# Side-chain choices in a minibinder for an N-acetyltransferase domain

The target is an N-acetyltransferase domain-containing protein, of which this sequence may be a single domain.

Target: MSKPHWRPARASDLAAISAIAARIHPALPERAEVLGEKMRLCPDGCSVLDTDQGIVGYGLAHPWMRYRIPPLDGFLRGLPDGADCLYVHDVAVLPDFRGGVVRAYVAEIETLAGASGITTLALVSVYGTRLLWERMGFRTLTADAELRAKLASYGDGATYMLRELAAR

The starting design, a minibinder of 73 residues: EDEGDAEEYLRELMEIAAELKADDEFKRYVRRRFRALIRAGVSSAAAYQQLLDQIEQFASMWNDDDEEDEDDD

Predicted structure:
């Protein structure tokens, strides 16, 4: 088996991405065409973790506005003018793969942000992983009532987090 | 009984999370979520597998802050 590596997602990967998403996020379902839209809108932010045995993970990210949460299972319908963050929509890896692959994907998104003149990454942490993402440099911000209302659709304890990228 | 099976499955999840050095916030989430799944009618075996997948998805991210250059020899 070849060493797993991140590569750009292709349209032909969508079925595999959707299958992994259904396994990892059974309580947060998203239609395949919604995931596919992100791949078309921001191909540079969308990758799969590939092996000679098939795809075992994916990452989806795109430009967005800070303090706004994109719709879950909803179309973006385009990317905003003047985007000021890269939003990491999802990074998911099948259970038997370890060794820093999530960190490697986030590093790809850091590089994309730098190339795009963007200095902020954003995400919604779920599954009680807030402290894990804090160890990766993300910080929880005080959410206003509107942001908290949008977080409610992600379940109890979902948190909106930002990471400011260092120069260099 | 199913309740006895559920309690044993939850104990195993807590042991696995502890072995992986998961933080207390994540472990509280696992406990709450497991109980919610059971109340929703999910079998204890299915609830166990779902939460085990989530624990193992993040396993490498909890281990050692210095994993940039992990050299065991």
């Amino acid at each position: 088996m070849s060493k797993p590596h991140w590569r750009p997602a292709r349209a032909s990967d969508l079925a595999a991405i959707s299958a992994i998403a259904a396994r990892i996020h059974p309580a947060l379902p998203e239609r395949a065409e919604v995931l596919g839209e992100k791949m078309r809108l921001c191909p540079d932010g969308c990758s799969v973790l590939d092996t000679d045995q098939g795809i075992v993970g994916y990452g989806l990210a795109h430009p967005w506005m800070r303090y706004r949460i994109p719709p879950l299972d909803g179309f973006l319908r385009g990317l905003p003018d003047g985007a000021d963050c890269l939003y990491v929509h999802d990074v998911a890896v099948l259970p038997d793969f370890r060794g820093g692959v999530v960190r490697a994907y986030v590093a790809e998104i850091e590089t994309l942000a730098g190339a795009s003149g963007i200095t902020t990454l954003a995400l919604v942490s779920v599954y009680g992983t807030r402290l894990l993402w804090e160890r990766m440099g993300f910080r929880t911000l005080t959410a206003d009532a509107e942001l908290r209302a949008k977080l409610a659709s992600y379940g109890d304890g979902a948190t909106y987090m930002l990471r400011e990228l260092a120069a260099r | 009984e199913d309740e006895g099976d559920a309690e044993e499955y939850l104990r195993e999840l807590m042991e696995i999370a502890a072995e992986l050095k998961a933080d207390d916030e994540f472990k509280r989430y696992v406990r709450r979520r497991f109980r919610a799944l059971i109340r929703a009618g999910v079998s204890s075996a299915a609830a166990y597998q779902q939460l085990l997948d989530q624990i193992e998805q993040f396993a490498s991210m909890w281990n050692d802050d210095d994993e940039e250059d992990e050299d065991d020899d």

The target site spans R23 to A27, a strand carrying V91 and V93, the loop from P95 leading to V102, and a loop and helix running from V126 to M136. The binder faces it mainly with helices 2 and 3. Every structure and binding effect described here is computed, and none is measured. Each mutant is built on the best design so far, the incumbent, and compared with it.

## 1. R33V + D53M + D65E

Binder D53, in helix 3, forms a salt bridge with target R23 and rests against target P95. R33, in helix 2, grazes target A27, and loop residue D65 has no lasting contact.

Swapped into the incumbent, these substitutions severely impair predicted binding. No reliable complex emerges. Methionine cannot pair with arginine, so the lost salt bridge is a plausible cause, though the three changes cannot be separated.

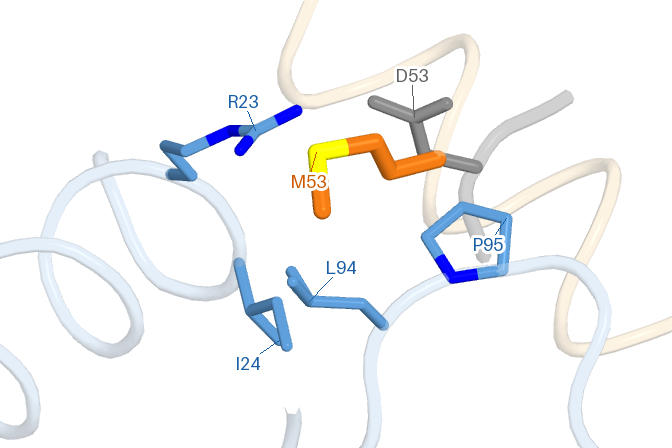
D53M near target R23, I24, L94 and P95, with the old side chain gray, the new one orange and target residues blue. Dashes in these pictures mark polar contacts in a single prediction; the discussion ignores those that don't recur across predictions.

## 2. F58Y

Binder F58, in helix 3, lies against target Y127, T129 and L132.

For this mutant, predicted binding is enhanced, and it becomes the incumbent. Y58 keeps only L132, and binder F26 loses target T129. However, binder M61 gains T129, Q54 hydrogen-bonds to the backbone of target I24, and E56 pairs with target R98. The added hydroxyl may help by shifting how helix 3 sits.

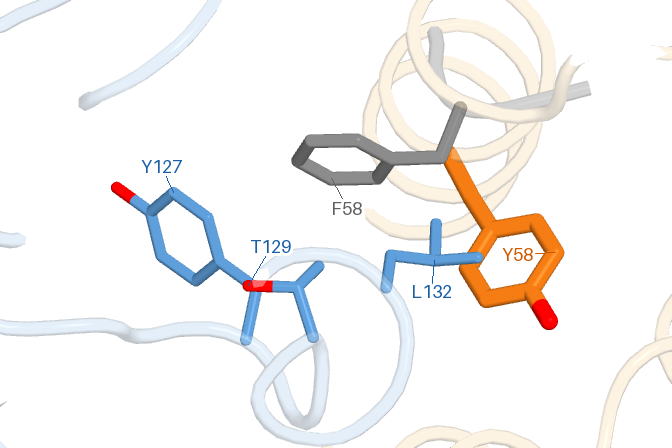
F58Y beside target Y127, T129 and L132.

## 3. L20Q + M61L + D65W

Binder M61, in helix 3, fills a largely hydrophobic patch of target V102, T129, L132, W133 and M136. L20, in helix 1, brushes target R98, and D65 has no regular partner.

Against the target, the mutant is a predicted regression from the incumbent. L61 retains only V102, Q20 has no stable contact, and the E56 bridge to target R98 disappears. W65 gains target R103, L132, R135 and M136, apparently without compensating. Branched leucine probably lacks methionine's reach.

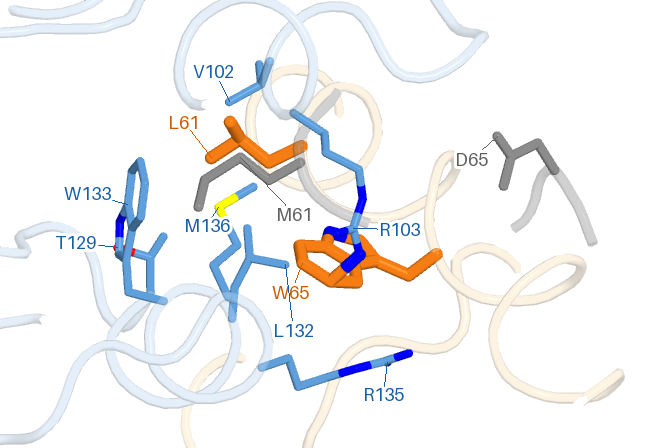
M61L and D65W among target V102, R103, L132, W133, R135 and M136.

## 4. Y29M + Q54D + D65E

Binder Y29, in helix 2, covers target Y127 and G128. Q54, in helix 3, touches Y127 and hydrogen-bonds to the target I24 backbone. D65 remains unengaged.

Introducing these substitutions greatly weakens modelled binding, and the binder cannot be placed with confidence. Methionine lacks a flat ring to lay over the target loop, and aspartate is shorter than glutamine and charged. Either could be responsible.

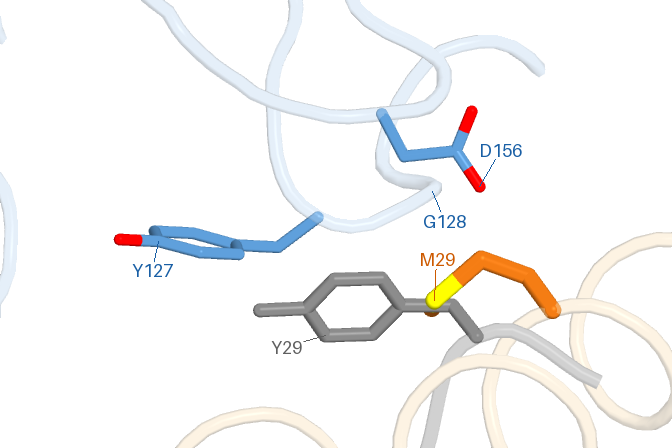
Y29M near target Y127, G128 and D156.

## 5. Q50E + S60G + N63P

In helix 3, binder Q50 touches target P26 and S60 touches target V93. N63, in the following loop, meets target R103.

This mutant's predicted binding is sharply diminished. E50 has no lasting partner, G60 skims target F97 to V102, and P63 grazes target R103 and R135. Binder Q54 and Q57 lose hydrogen bonds to the backbones of target I24 and V93, and E56 loses its salt bridge. Glycine and proline may unsettle the end of helix 3.

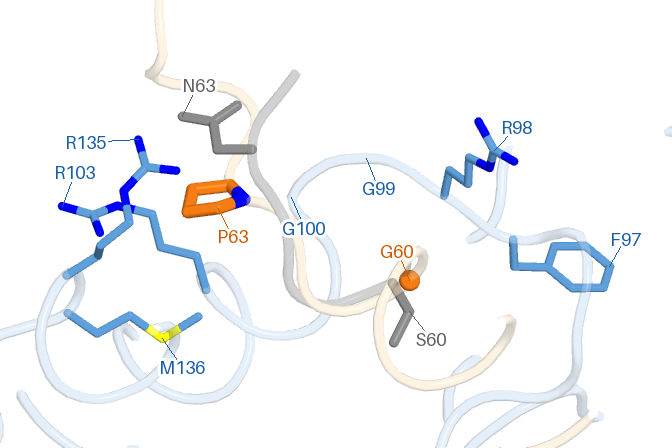
S60G and N63P beside target F97 to G100, R103 and R135.

## 6. Y29G + S60Y + M61V

Binder Y29 lies over target Y127 and G128, S60 meets target V93, and M61 occupies the patch around target W133.

The result is a large predicted step back from the incumbent, with no trustworthy bound arrangement. Glycine and valine remove packing surface, while tyrosine may crowd the space serine occupies. The blame cannot be apportioned.

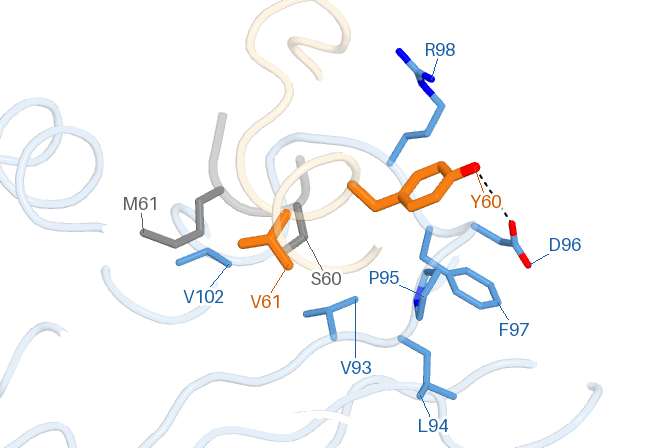
S60Y and M61V near target V93 to R98 and V102.

## 7. E25D + F26L + Q57E

In helix 2, binder E25 forms a salt bridge with target R130 and touches target L131, while F26 rests on target G128. Q57, in helix 3, hydrogen-bonds to the backbone of target V91 and V93.

Placed in the incumbent, these changes badly impair predicted binding. No dependable complex forms. Aspartate shortens the reach to R130, leucine removes a ring, and glutamate puts a charge lacking a hydrogen-bond donor against the strand. Any could contribute.

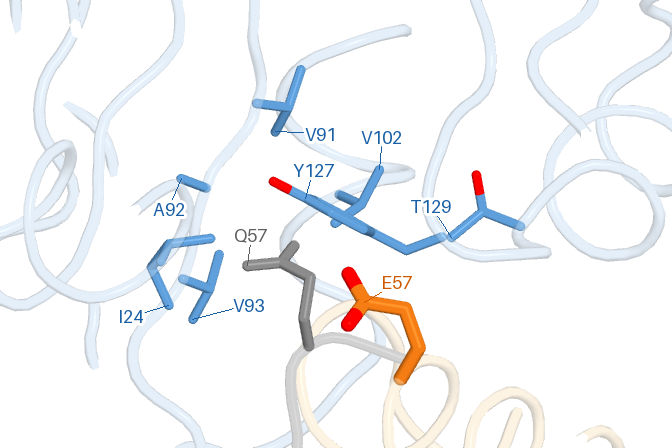
Q57E near target I24, V91, A92 and V93.

## 8. Q57H + S60A

Both binder residues face the target strand, Q57 bonding to the V91 and V93 backbone and S60 touching V93.

Here computed binding is diminished. H57 leans on target I24 instead, and A60 only brushes V93 and nearby loop residues. The salt bridges to target R23 and R98 vanish, as does M61's contact with target M136. Histidine may give up the strand bonds for too little packing, though the missing serine hydroxyl could also matter.

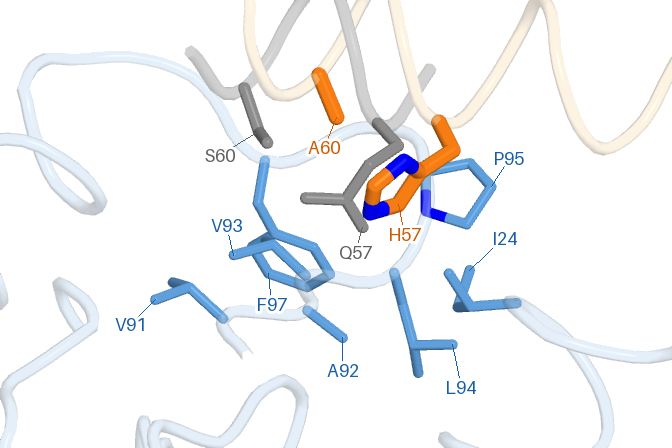
Q57H and S60A near target I24, V91, V93 and P95.

## 9. S60G

Binder S60 sits against target V93.

This substitution marks a steep predicted regression from the incumbent. G60 has only faint contacts with target F97 and G100 to V102. Binder Q54 and Q57 lose their bonds to target I24 and V93, and A59 leaves target R98. Serine probably helps seat helix 3, and its loss alone could account for mutant 5.

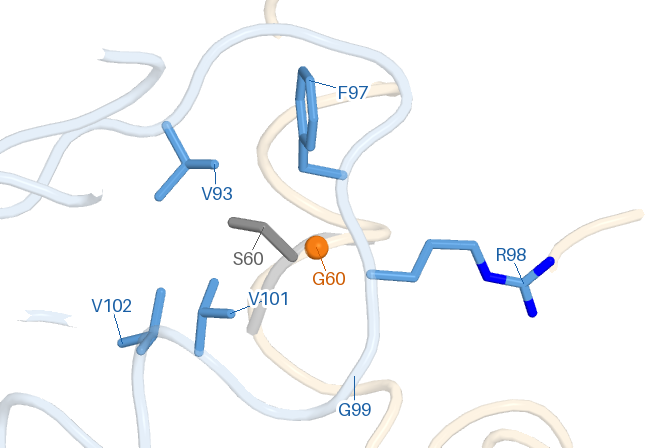
S60G beside target V93, F97, R98, V101 and V102.

## 10. E56L + S60T

Binder E56, in helix 3, touches target P95, pairs with target R98 and hydrogen-bonds to the backbone of target D96, despite their like charges. S60 abuts target V93.

Swapped in, the pair greatly reduces predicted binding, leaving no credible placement. Leucine can make neither polar interaction, and threonine's extra methyl may fit poorly at position 60.

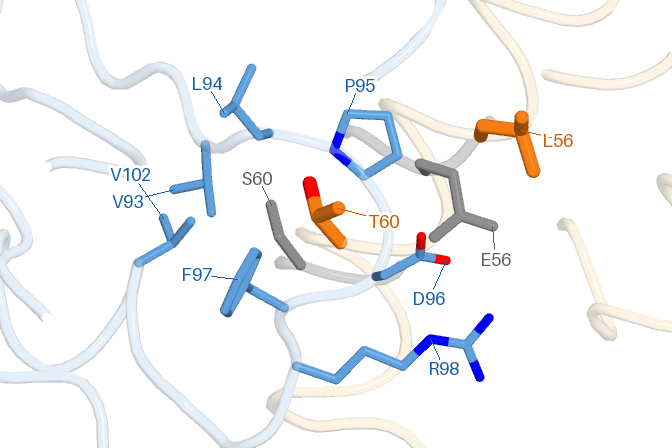
E56L and S60T along target V93 to R98.

## 11. Y29S + E56M + S60L

Binder Y29 contacts target Y127 and G128, E56 engages the target P95 loop, and S60 touches target V93.

For this mutant, expected binding is heavily diminished, and its position on the target is unresolved. Losing the ring, losing the carboxylate and enlarging residue 60 are all candidate causes. Replacements both smaller and larger than serine have now fared poorly, suggesting a closely fitted position.

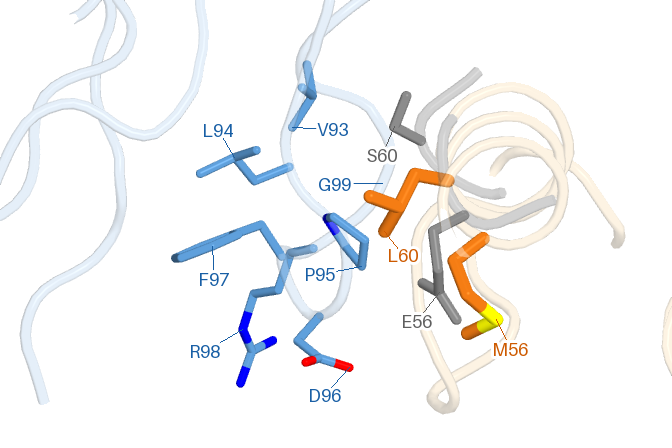
E56M and S60L along target V93 to G99.

## 12. D53E + Q54W

Binder D53 pairs with target R23, while Q54 bonds to the target I24 backbone and touches target Y127.

In predicted binding, the mutant falls far behind the incumbent. No convincing complex appears. Glutamate preserves the charge, so bulky tryptophan is the more obvious suspect, but a longer acid might also misalign the salt bridge.

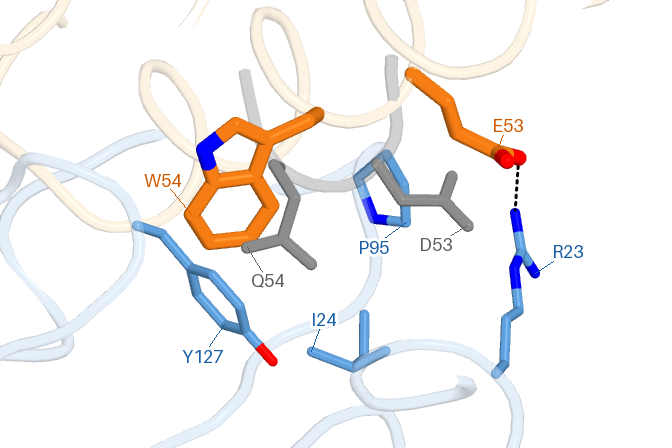
D53E and Q54W near target R23, I24, P95 and Y127.

## 13. K27A + Q57Y + W62L

Binder K27, in helix 2, has no persistent contact. Q57 bonds to the target strand, and loop residue W62 lies against target L132 and R135.

Swapped into the incumbent, these substitutions boost predicted binding, and all three are carried forward. Y57 trades the strand bonds for packing against target I24, H25, V126, Y127 and T129. Binder A27 stays unengaged, L62 makes only light contacts, and Y29 gains target G157. The Q54 hydrogen bond and E56 salt bridge are lost. Tyrosine, larger than histidine, plausibly bridges the two sides of the site, although its contribution is not isolated.

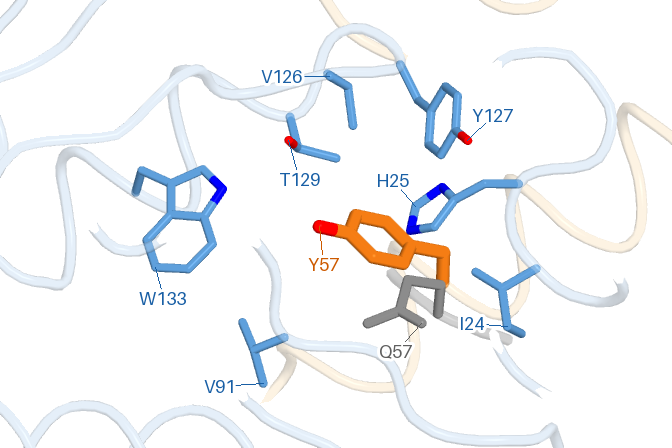
Q57Y among target I24, H25, V126, Y127 and T129.

## 14. F26L

Binder F26 now rests against target Y127.

With this mutant, modelled binding is greatly diminished. L26 only grazes target Y127 and G128. Binder Y29 loses target G157, and Y57 shifts from target V126 toward V91 and A92. Leucine is still hydrophobic, so this position seems to depend on shape, perhaps a flat ring.

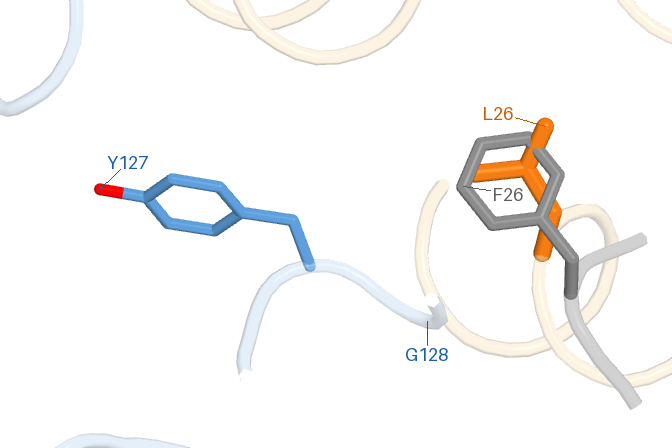
F26L beside target Y127 and G128.

## 15. Y29F + R32E

Binder Y29 touches target Y127, G128 and G157. Nearby in helix 2, R32 forms a salt bridge with target D156.

The pair is a major predicted regression from the incumbent. F29 keeps Y127 and G128 but loses G157, while E32 has no stable partner. Reversing the charge opposite an aspartate is the likelier cause, though the tyrosine hydroxyl may count too.

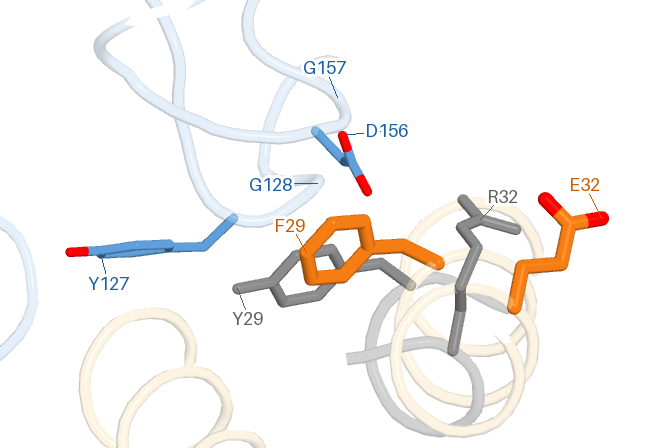
Y29F and R32E near target Y127, G128, D156 and G157.

## 16. F26H + Q50E

Binder F26 leans on target Y127, and Q50 now has no consistent contact.

Introduced together, these substitutions strengthen predicted binding, and both are kept. H26 hydrogen-bonds to the backbone of target Y127 and G128, while E50 just brushes target A27. Binder Y58 gains target T129 and L62 settles against target L132, although the contacts with target G157 and V126 lapse. Unlike leucine, histidine keeps a flat ring and adds polar nitrogens, making it the probable, though unisolated, source of the gain.

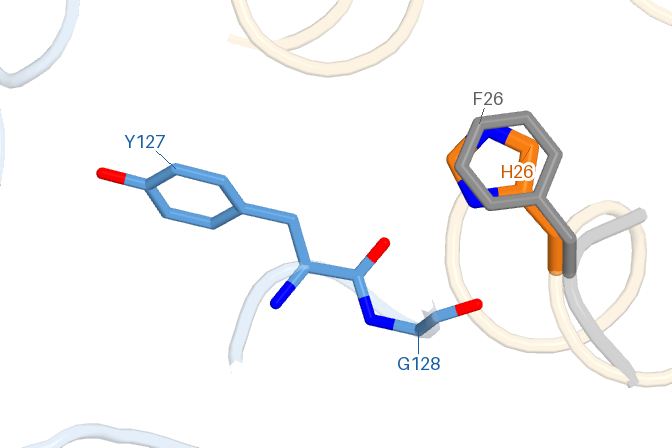
F26H beside target Y127 and G128.

## What this target wants from a binder

The best design is mutant 16, carrying F26H + K27A + Q50E + Q57Y + F58Y + W62L. Its interface is confidently modelled, and its predicted binding is far better than the starting design's.

Final sequence: EDEGDAEEYLRELMEIAAELKADDEHARYVRRRFRALIRAGVSSAAAYQELLDQIEYYASMLNDDDEEDEDDD

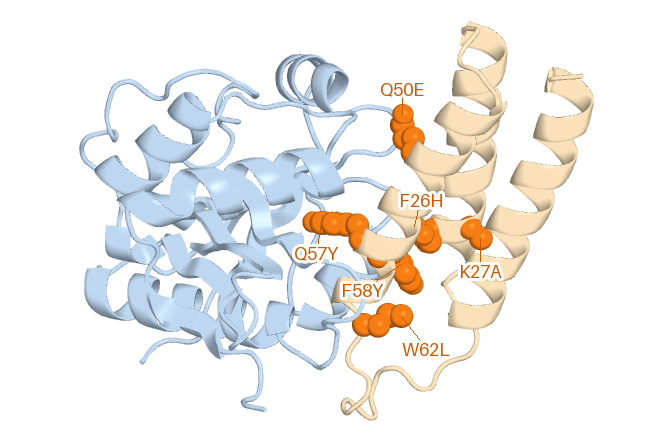
The final complex, with the target pale blue, the binder pale orange and side chains that differ from the start as orange spheres.

On binder helix 2, the predictions favor rings against target Y127 and G128: histidine at 26, able to bond to the backbone, and tyrosine at 29. On helix 3, they favor tyrosine at 57, spanning target I24 and Y127, and tyrosine at 58, against target T129 and L132. They also favor long, flexible methionine at 61, reaching target V102, L132 and W133, with serine retained at 60 and glutamine at 54.

Around this core, the predicted interface pairs binder acids with target arginines: E25 with R130, and D53 and E56 with R23.

The clearest things to avoid are leucine at 26 and glycine at 60, each strongly unfavorable on its own. Evidence from combined substitutions also argues against other replacements at 60, non-aromatic residues at 29, branched residues at 61, hydrophobic residues at 53 or 56, and an acid at 32 facing target D156.